Researcher: The target is an NlpC/P60 family protein from Campylobacter concisus.

Target sequence: QMTGEIIDEDNDREDKKFGSFFKKYLNTRAGGDCSGFVSIVNAKYQNMYFDEKTINRYYDNGGRKSKAIYNFYESKNLITHKNPKIGDLVFFSNTLGKGVQKNKDKKNITHVGIVTAVLGDETVKFIHNSGGKIIHSYMNLKQKNVHLKGNQEINSYLVRCSNSSCLAANRFAGYGKAK

Starting minibinder: SVAGMSKLELMRELFRFLQNAGGANMDPETAAELRQFLREKFGITPAEIARETASPERRDRFFERLMERL

Modeller: Every structure and outcome here is predicted, and none rests on a binding measurement.

Researcher: The first trial puts asparagine in place of Leu8, which sits in the binder's first helix against the target's Phe18, Gly87 and Ala178. What happens?

Modeller: The variant is predicted to bind far worse than the starting design, and no reliable pose emerges. A polar amide probably suits this nonpolar patch poorly, so Leu8 stays.

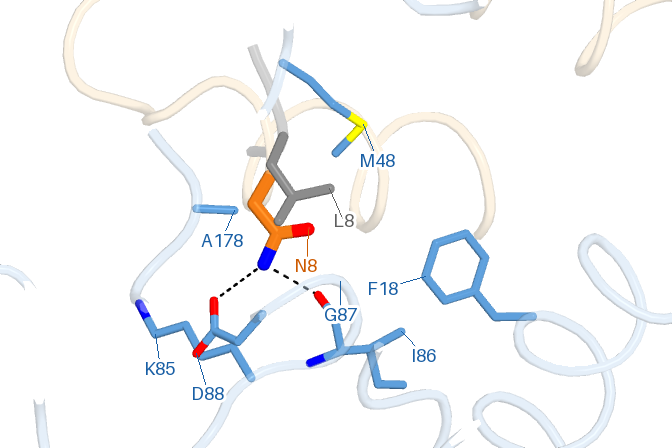
Asparagine replaces Leu8 near target Phe18, Gly87 and Ala178, with the old side chain gray, the new one orange and target residues blue. The close-ups each come from a single predicted structure, whose polar contacts are dashed; the description keeps to bonds found in a majority of the models.

Researcher: Glu68, in the binder's fourth helix, touches target Lys44 and Tyr45, forms a salt bridge with that lysine and hydrogen-bonds to Gln46 through the backbone. What about aspartate in its place?

Modeller: That is predicted to be deleterious, and it is dropped. The binder's placement becomes uncertain. Aspartate keeps the charge but may be too short to lie along Lys44 and Tyr45.

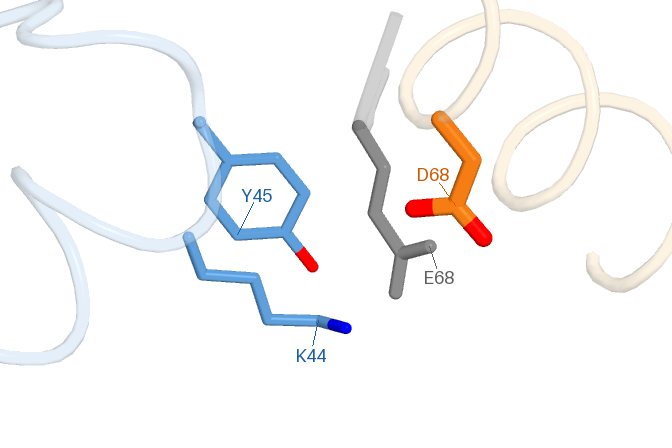
Aspartate replaces Glu68 beside target Lys44 and Tyr45.

Researcher: And glutamine in place of Glu68, facing those same residues?

Modeller: It scores above the starting design and becomes the parent sequence for what follows. The salt bridge goes, while the packing and backbone hydrogen bond remain. Reach seems to matter more than charge here, though the contacts don't explain the gain itself.

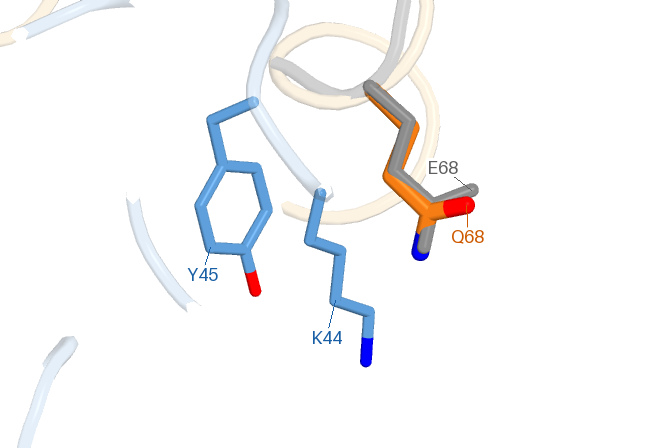
Glutamine replaces Glu68 beside target Lys44 and Tyr45.

Researcher: Next comes arginine in place of Phe15, with tryptophan in place of Phe63. From the first helix, Phe15 rests on target Lys16, Lys17 and Phe18; from the fourth, Phe63 meets target Phe18 and Phe21.

Modeller: The pair scores far below the parent sequence, without a dependable pose. Arginine may be repelled by the lysines, or tryptophan may crowd the target's rings. Their effects can't be separated, and neither is kept.

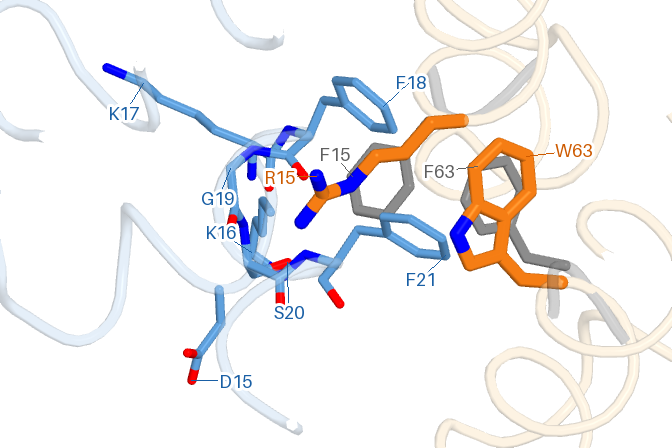
Arginine at 15 and tryptophan at 63 are overlaid on the parent's pose near target Lys16, Lys17, Phe18 and Phe21.

Researcher: What about histidine in place of Phe15, leucine in place of Phe42 and aspartate in place of Pro46? The latter two, in the binder's second and third helices, have no consistent contact with the target.

Modeller: This combination is predicted to bind worse and is set aside. His15 touches target Lys17 and Phe18 but not Lys16, and the other two stay off the interface. They could disturb the binder's own fold, so histidine can't be singled out.

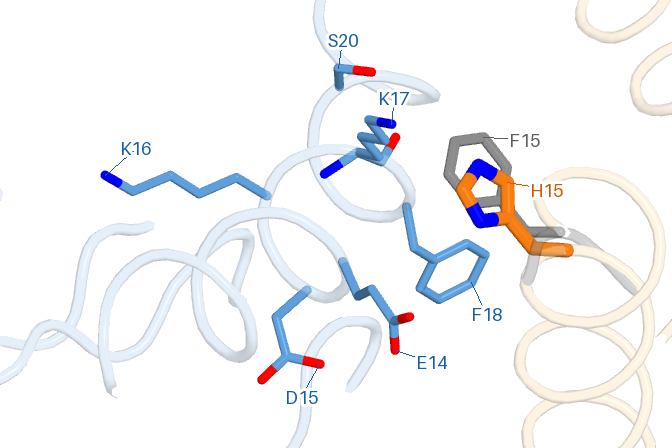
Histidine replaces Phe15 near target Lys16, Lys17 and Phe18.

Researcher: Leu70, at the binder's C-terminus, only grazes target Gln46. How does phenylalanine do in its place?

Modeller: It scores below the parent sequence, so leucine remains. The ring does settle against Gln46, but a polar side chain may offer little reward for added hydrophobic surface.

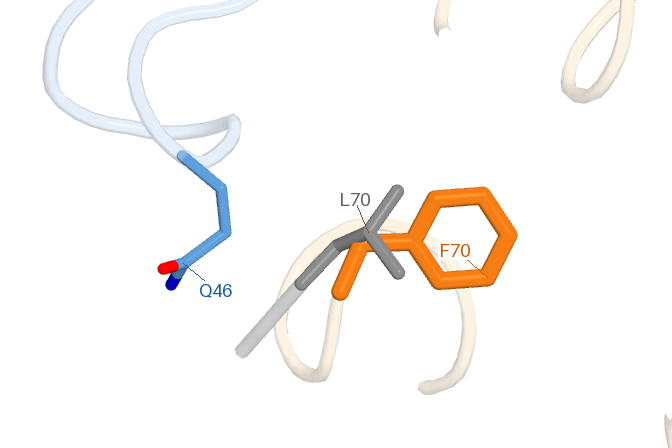
Phenylalanine replaces Leu70 beside target Gln46.

Researcher: Now take aspartate in place of Leu8, lysine in place of Arg12 and isoleucine in place of Phe15. Between those two familiar sites, Arg12 touches target Phe18 and Lys85 and hydrogen-bonds to the backbone of Ile86.

Modeller: The predicted effect is strongly deleterious, and the complex is poorly defined. Burying a charge at position 8 is a plausible cause, echoing asparagine, but the other mutations could contribute. All are discarded.

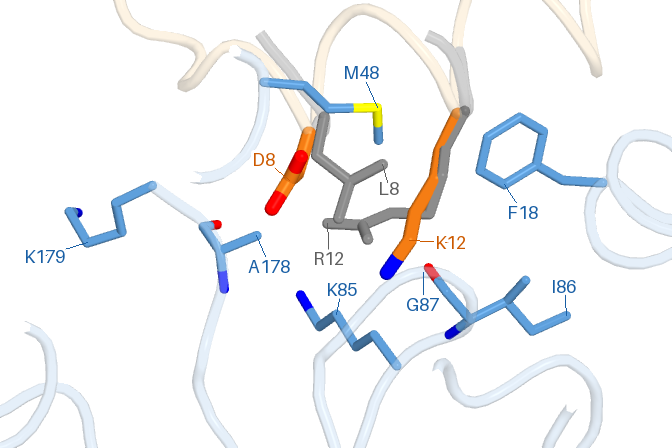
Aspartate at 8 and lysine at 12 are overlaid on the parent's pose near target Phe18, Lys85, Ile86 and Ala178.

Researcher: Ser6, in the loop before the binder's first helix, touches target Lys179. What of aspartate in its place, along with leucine in place of Phe15?

Modeller: Binding is predicted to be much worse, with no trustworthy pose, and the parent sequence stands. Leucine lacks a flat ring to lay against target Lys17 and Phe18, which may matter, although Asp6 could also be responsible.

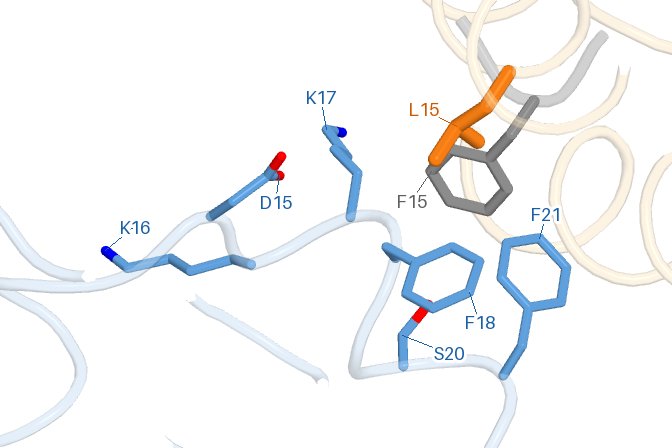
Leucine replaces Phe15 near target Lys16, Lys17 and Phe18.

Researcher: Another trial puts glutamate in place of Lys7 and lysine in place of Arg12. Lys7, in the first helix, lies against target Gln46 and Met48 and hydrogen-bonds to the Gln46 backbone.

Modeller: It scores far below the parent sequence and is not kept. No clear binding mode appears. Glutamate cannot donate a hydrogen bond to a backbone carbonyl, and lysine lacks arginine's broad guanidinium group, so either backbone contact might suffer.

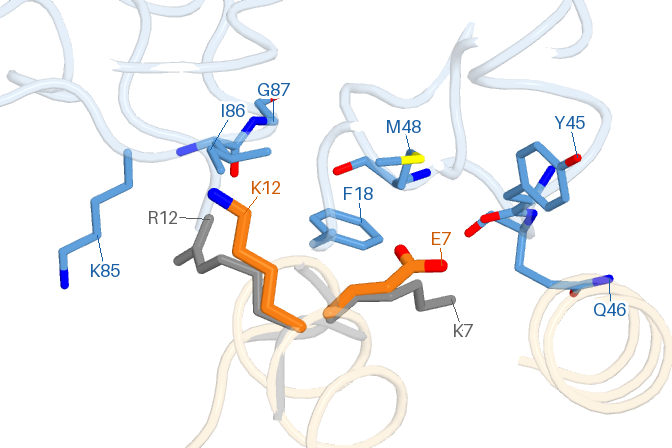
Glutamate at 7 and lysine at 12 are overlaid on the parent's pose near target Gln46, Met48, Phe18 and Ile86.

Researcher: What does valine in place of Phe15 do alone, opposite target Lys16, Lys17 and Phe18?

Modeller: It is predicted to be highly deleterious, so Phe15 stays. The pose is again unreliable. Valine is probably too short to cover this surface, and its branching is unfavorable in a helix.

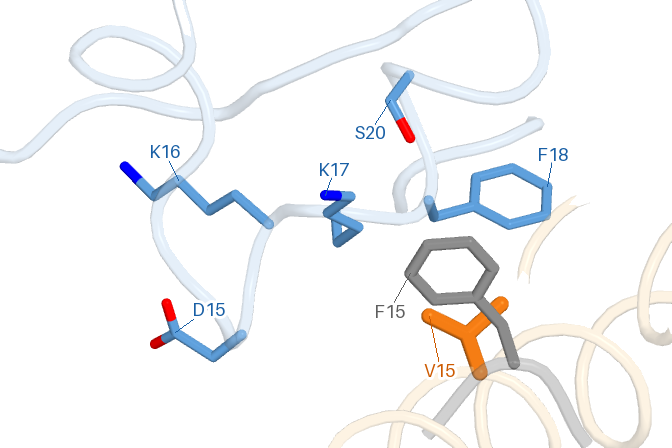
Valine replaces Phe15 near target Lys16, Lys17 and Phe18.

Researcher: Consider isoleucine in place of Leu8, phenylalanine in place of Met67 and leucine in place of Gln68. Met67, in the fourth helix, rests on target Tyr45, beside Gln68's contacts.

Modeller: The set is predicted to bind much worse and is dropped. Ile8 touches target Phe18, Met48, Ala178 and Lys179; Phe67 reaches Phe18, Phe21, Tyr45 and Met48; Leu68 retains glutamine's contacts. Such packing doesn't explain the loss, and no single mutation can be blamed.

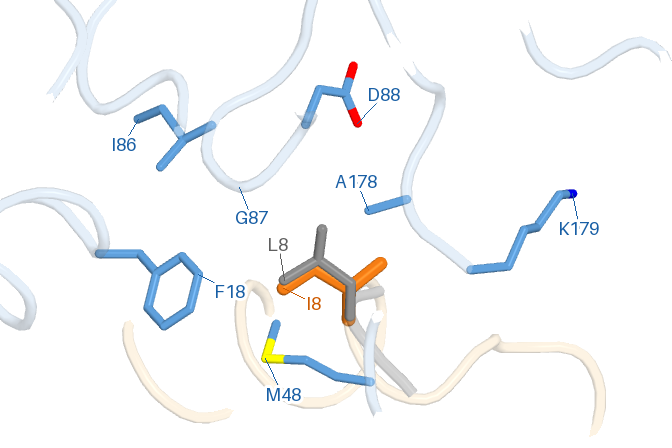
Isoleucine replaces Leu8 near target Phe18, Met48, Ala178 and Lys179.

Researcher: How about tyrosine in place of Phe15 and methionine in place of Glu64? In the fourth helix, Glu64 forms salt bridges with target Lys24 and Lys44, and both touches and hydrogen-bonds to Tyr45.

Modeller: They score far below the parent sequence, with no convincing pose, and neither is retained. Methionine cannot reproduce those polar interactions, and tyrosine's hydroxyl may not fit. Either could account for it.

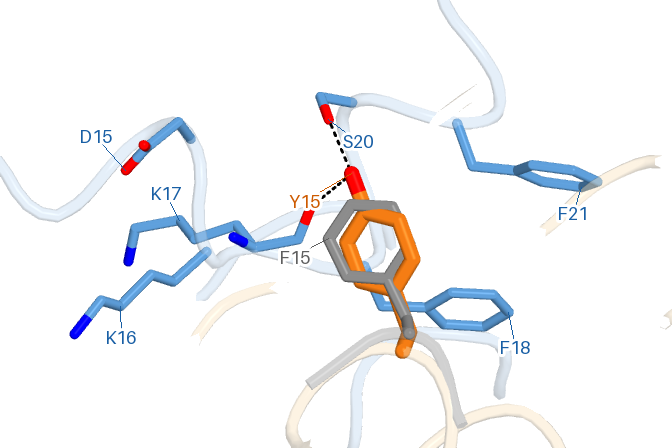
Tyrosine replaces Phe15 near target Lys16, Lys17 and Phe18.

Researcher: And phenylalanine in place of Leu8 with proline in place of Arg12, both of which lean on target Phe18?

Modeller: The prediction is severely deleterious, leaving the parent sequence unchanged and the variant's position unresolved. Proline probably disrupts the helix while removing arginine's hydrogen bond, and the ring at 8 may be too bulky.

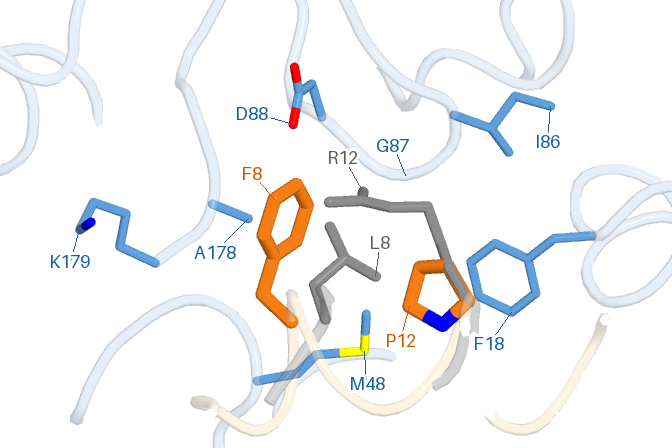
Phenylalanine at 8 and proline at 12 are overlaid on the parent's pose near target Phe18, Ile86 and Ala178.

Researcher: Next are threonine in place of Ser6, histidine in place of Phe15 and aspartate in place of Glu64. The old residues meet target Lys179, the Lys16 to Phe18 stretch, and Lys24, Lys44 and Tyr45, respectively.

Modeller: Together they are predicted to be beneficial, and all join the parent sequence. Thr6 still touches Lys179, and His15 lies against Lys17 and Phe18. Asp64 keeps its Tyr45 interactions but shows neither salt bridge in this model. The contacts don't explain the gain, though histidine is evidently tolerated.

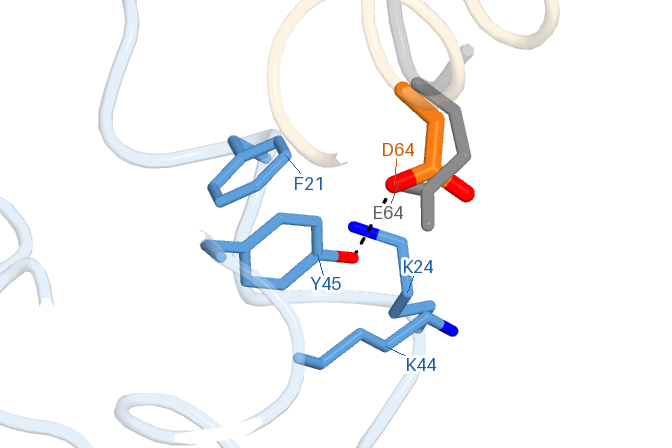
Aspartate replaces Glu64 near target Lys24, Lys44 and Tyr45.

Researcher: What about isoleucine in place of Leu8, at the Phe18, Gly87 and Ala178 patch, with alanine in place of Glu13? That first-helix residue has no lasting target contact.

Modeller: This is predicted to bind better, and both are carried forward. Ile8 keeps Phe18 and Ala178 and trades Gly87 for Lys179, while the binder's Met11 loses touch with target Phe21. Ala13 stays off the interface. Isoleucine may fit more snugly, or alanine may steady the helix.

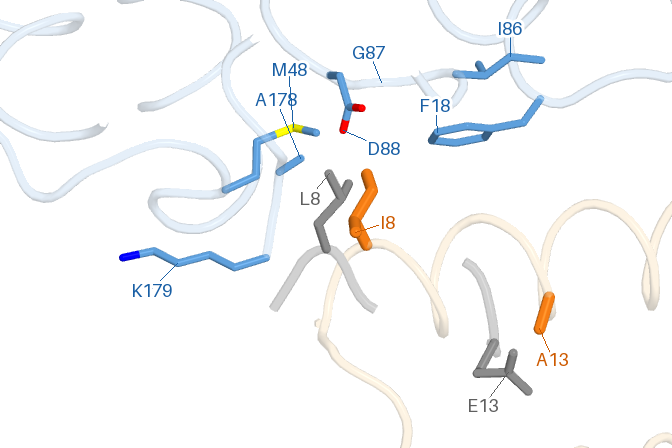
Isoleucine replaces Leu8 near target Phe18, Gly87, Ala178 and Lys179.

Researcher: In this parent sequence, Asp64 has a salt bridge with target Lys24 as well as its Tyr45 contacts. What does glutamate in its place do?

Modeller: It is predicted to be neutral, so aspartate stays. Glutamate keeps those interactions and adds a salt bridge to Lys44, which may be worth little because water competes for surface charges.

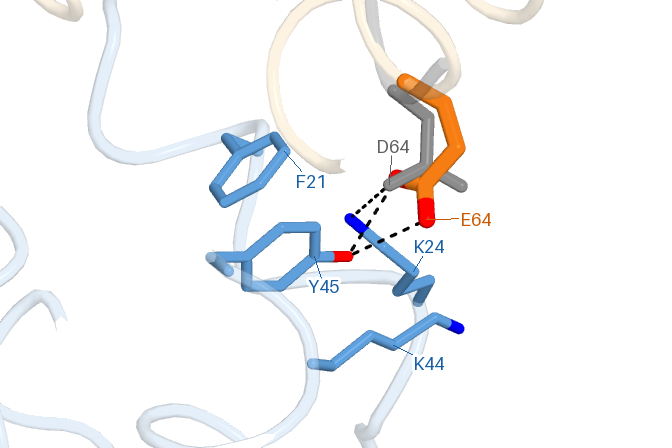
Glutamate replaces Asp64 near target Lys24, Lys44 and Tyr45.

Researcher: Suppose glutamate in place of Asp64 comes with leucine in place of Ile8, which touches target Phe18, Ala178 and Lys179.

Modeller: That scores far below the parent sequence and is dropped. Glu64 again reaches both lysines. Leu8 touches Phe18, Gly87 and Ala178 and makes a backbone hydrogen bond with Lys179. The binder's Met11 regains target Phe21, while its Lys7 loses a hydrogen bond to the target's Tyr45 backbone. Since glutamate alone is neutral, leucine is the likely cause, perhaps by shifting how the helix sits.

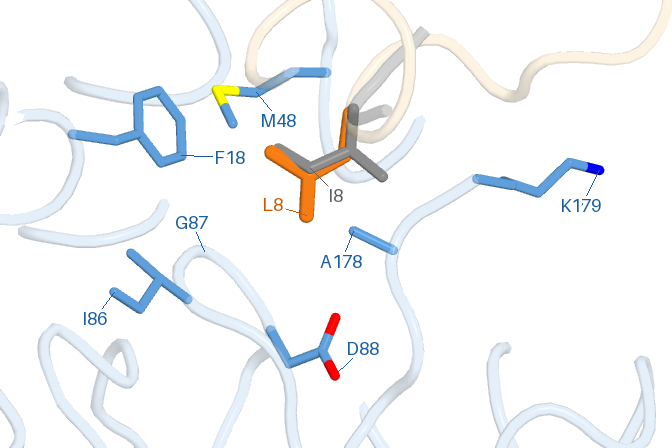
Leucine replaces Ile8 near target Phe18, Gly87, Ala178 and Lys179.

Researcher: Which design is best overall?

Modeller: The one with Thr6, Ile8, Ala13, His15, Asp64 and Gln68. It is predicted to bind far better than the starting design, with a confidently modelled interface.

Final sequence: SVAGMTKIELMRALHRFLQNAGGANMDPETAAELRQFLREKFGITPAEIARETASPERRDRFFDRLMQRL

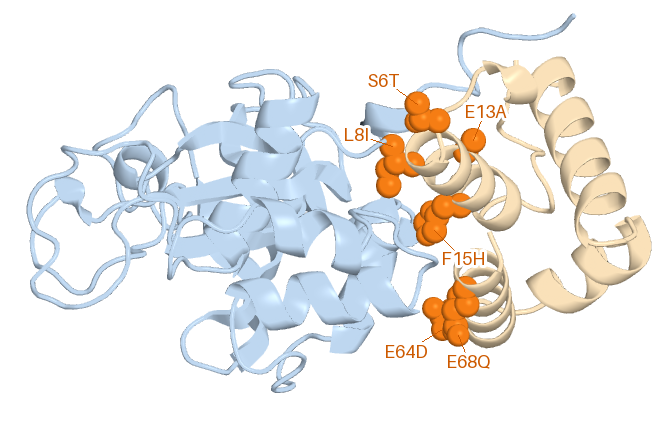
The final complex shows the target in pale blue and the binder in pale orange, with side chains that differ from the start as orange spheres.

Researcher: What does this target want from a binder?

Modeller: The predictions favor two helices gathered around target Phe18, Phe21 and Tyr45, with the binder's Ile8, Met11, Phe63 and Met67 supplying nonpolar packing. Position 8 does best with isoleucine in the final setting, and position 15 with a compact ring, histidine or phenylalanine. Lys7 and Arg12 hydrogen-bond to the target's backbone, and Arg12 also pairs with target Asp88 in the final model, though neither is changed alone. Position 64 suits either acid near target Lys24 and Tyr45, and position 68 favors glutamine along Lys44 and Tyr45.

The predictions argue against a polar side chain at 8, valine at 15, aspartate at 68 and phenylalanine at 70. Other aliphatic residues at 15, larger rings at 63 or 67 and proline at 12 also look risky, on the weaker evidence of combined mutations. An extra contact or salt bridge does not by itself improve predicted binding.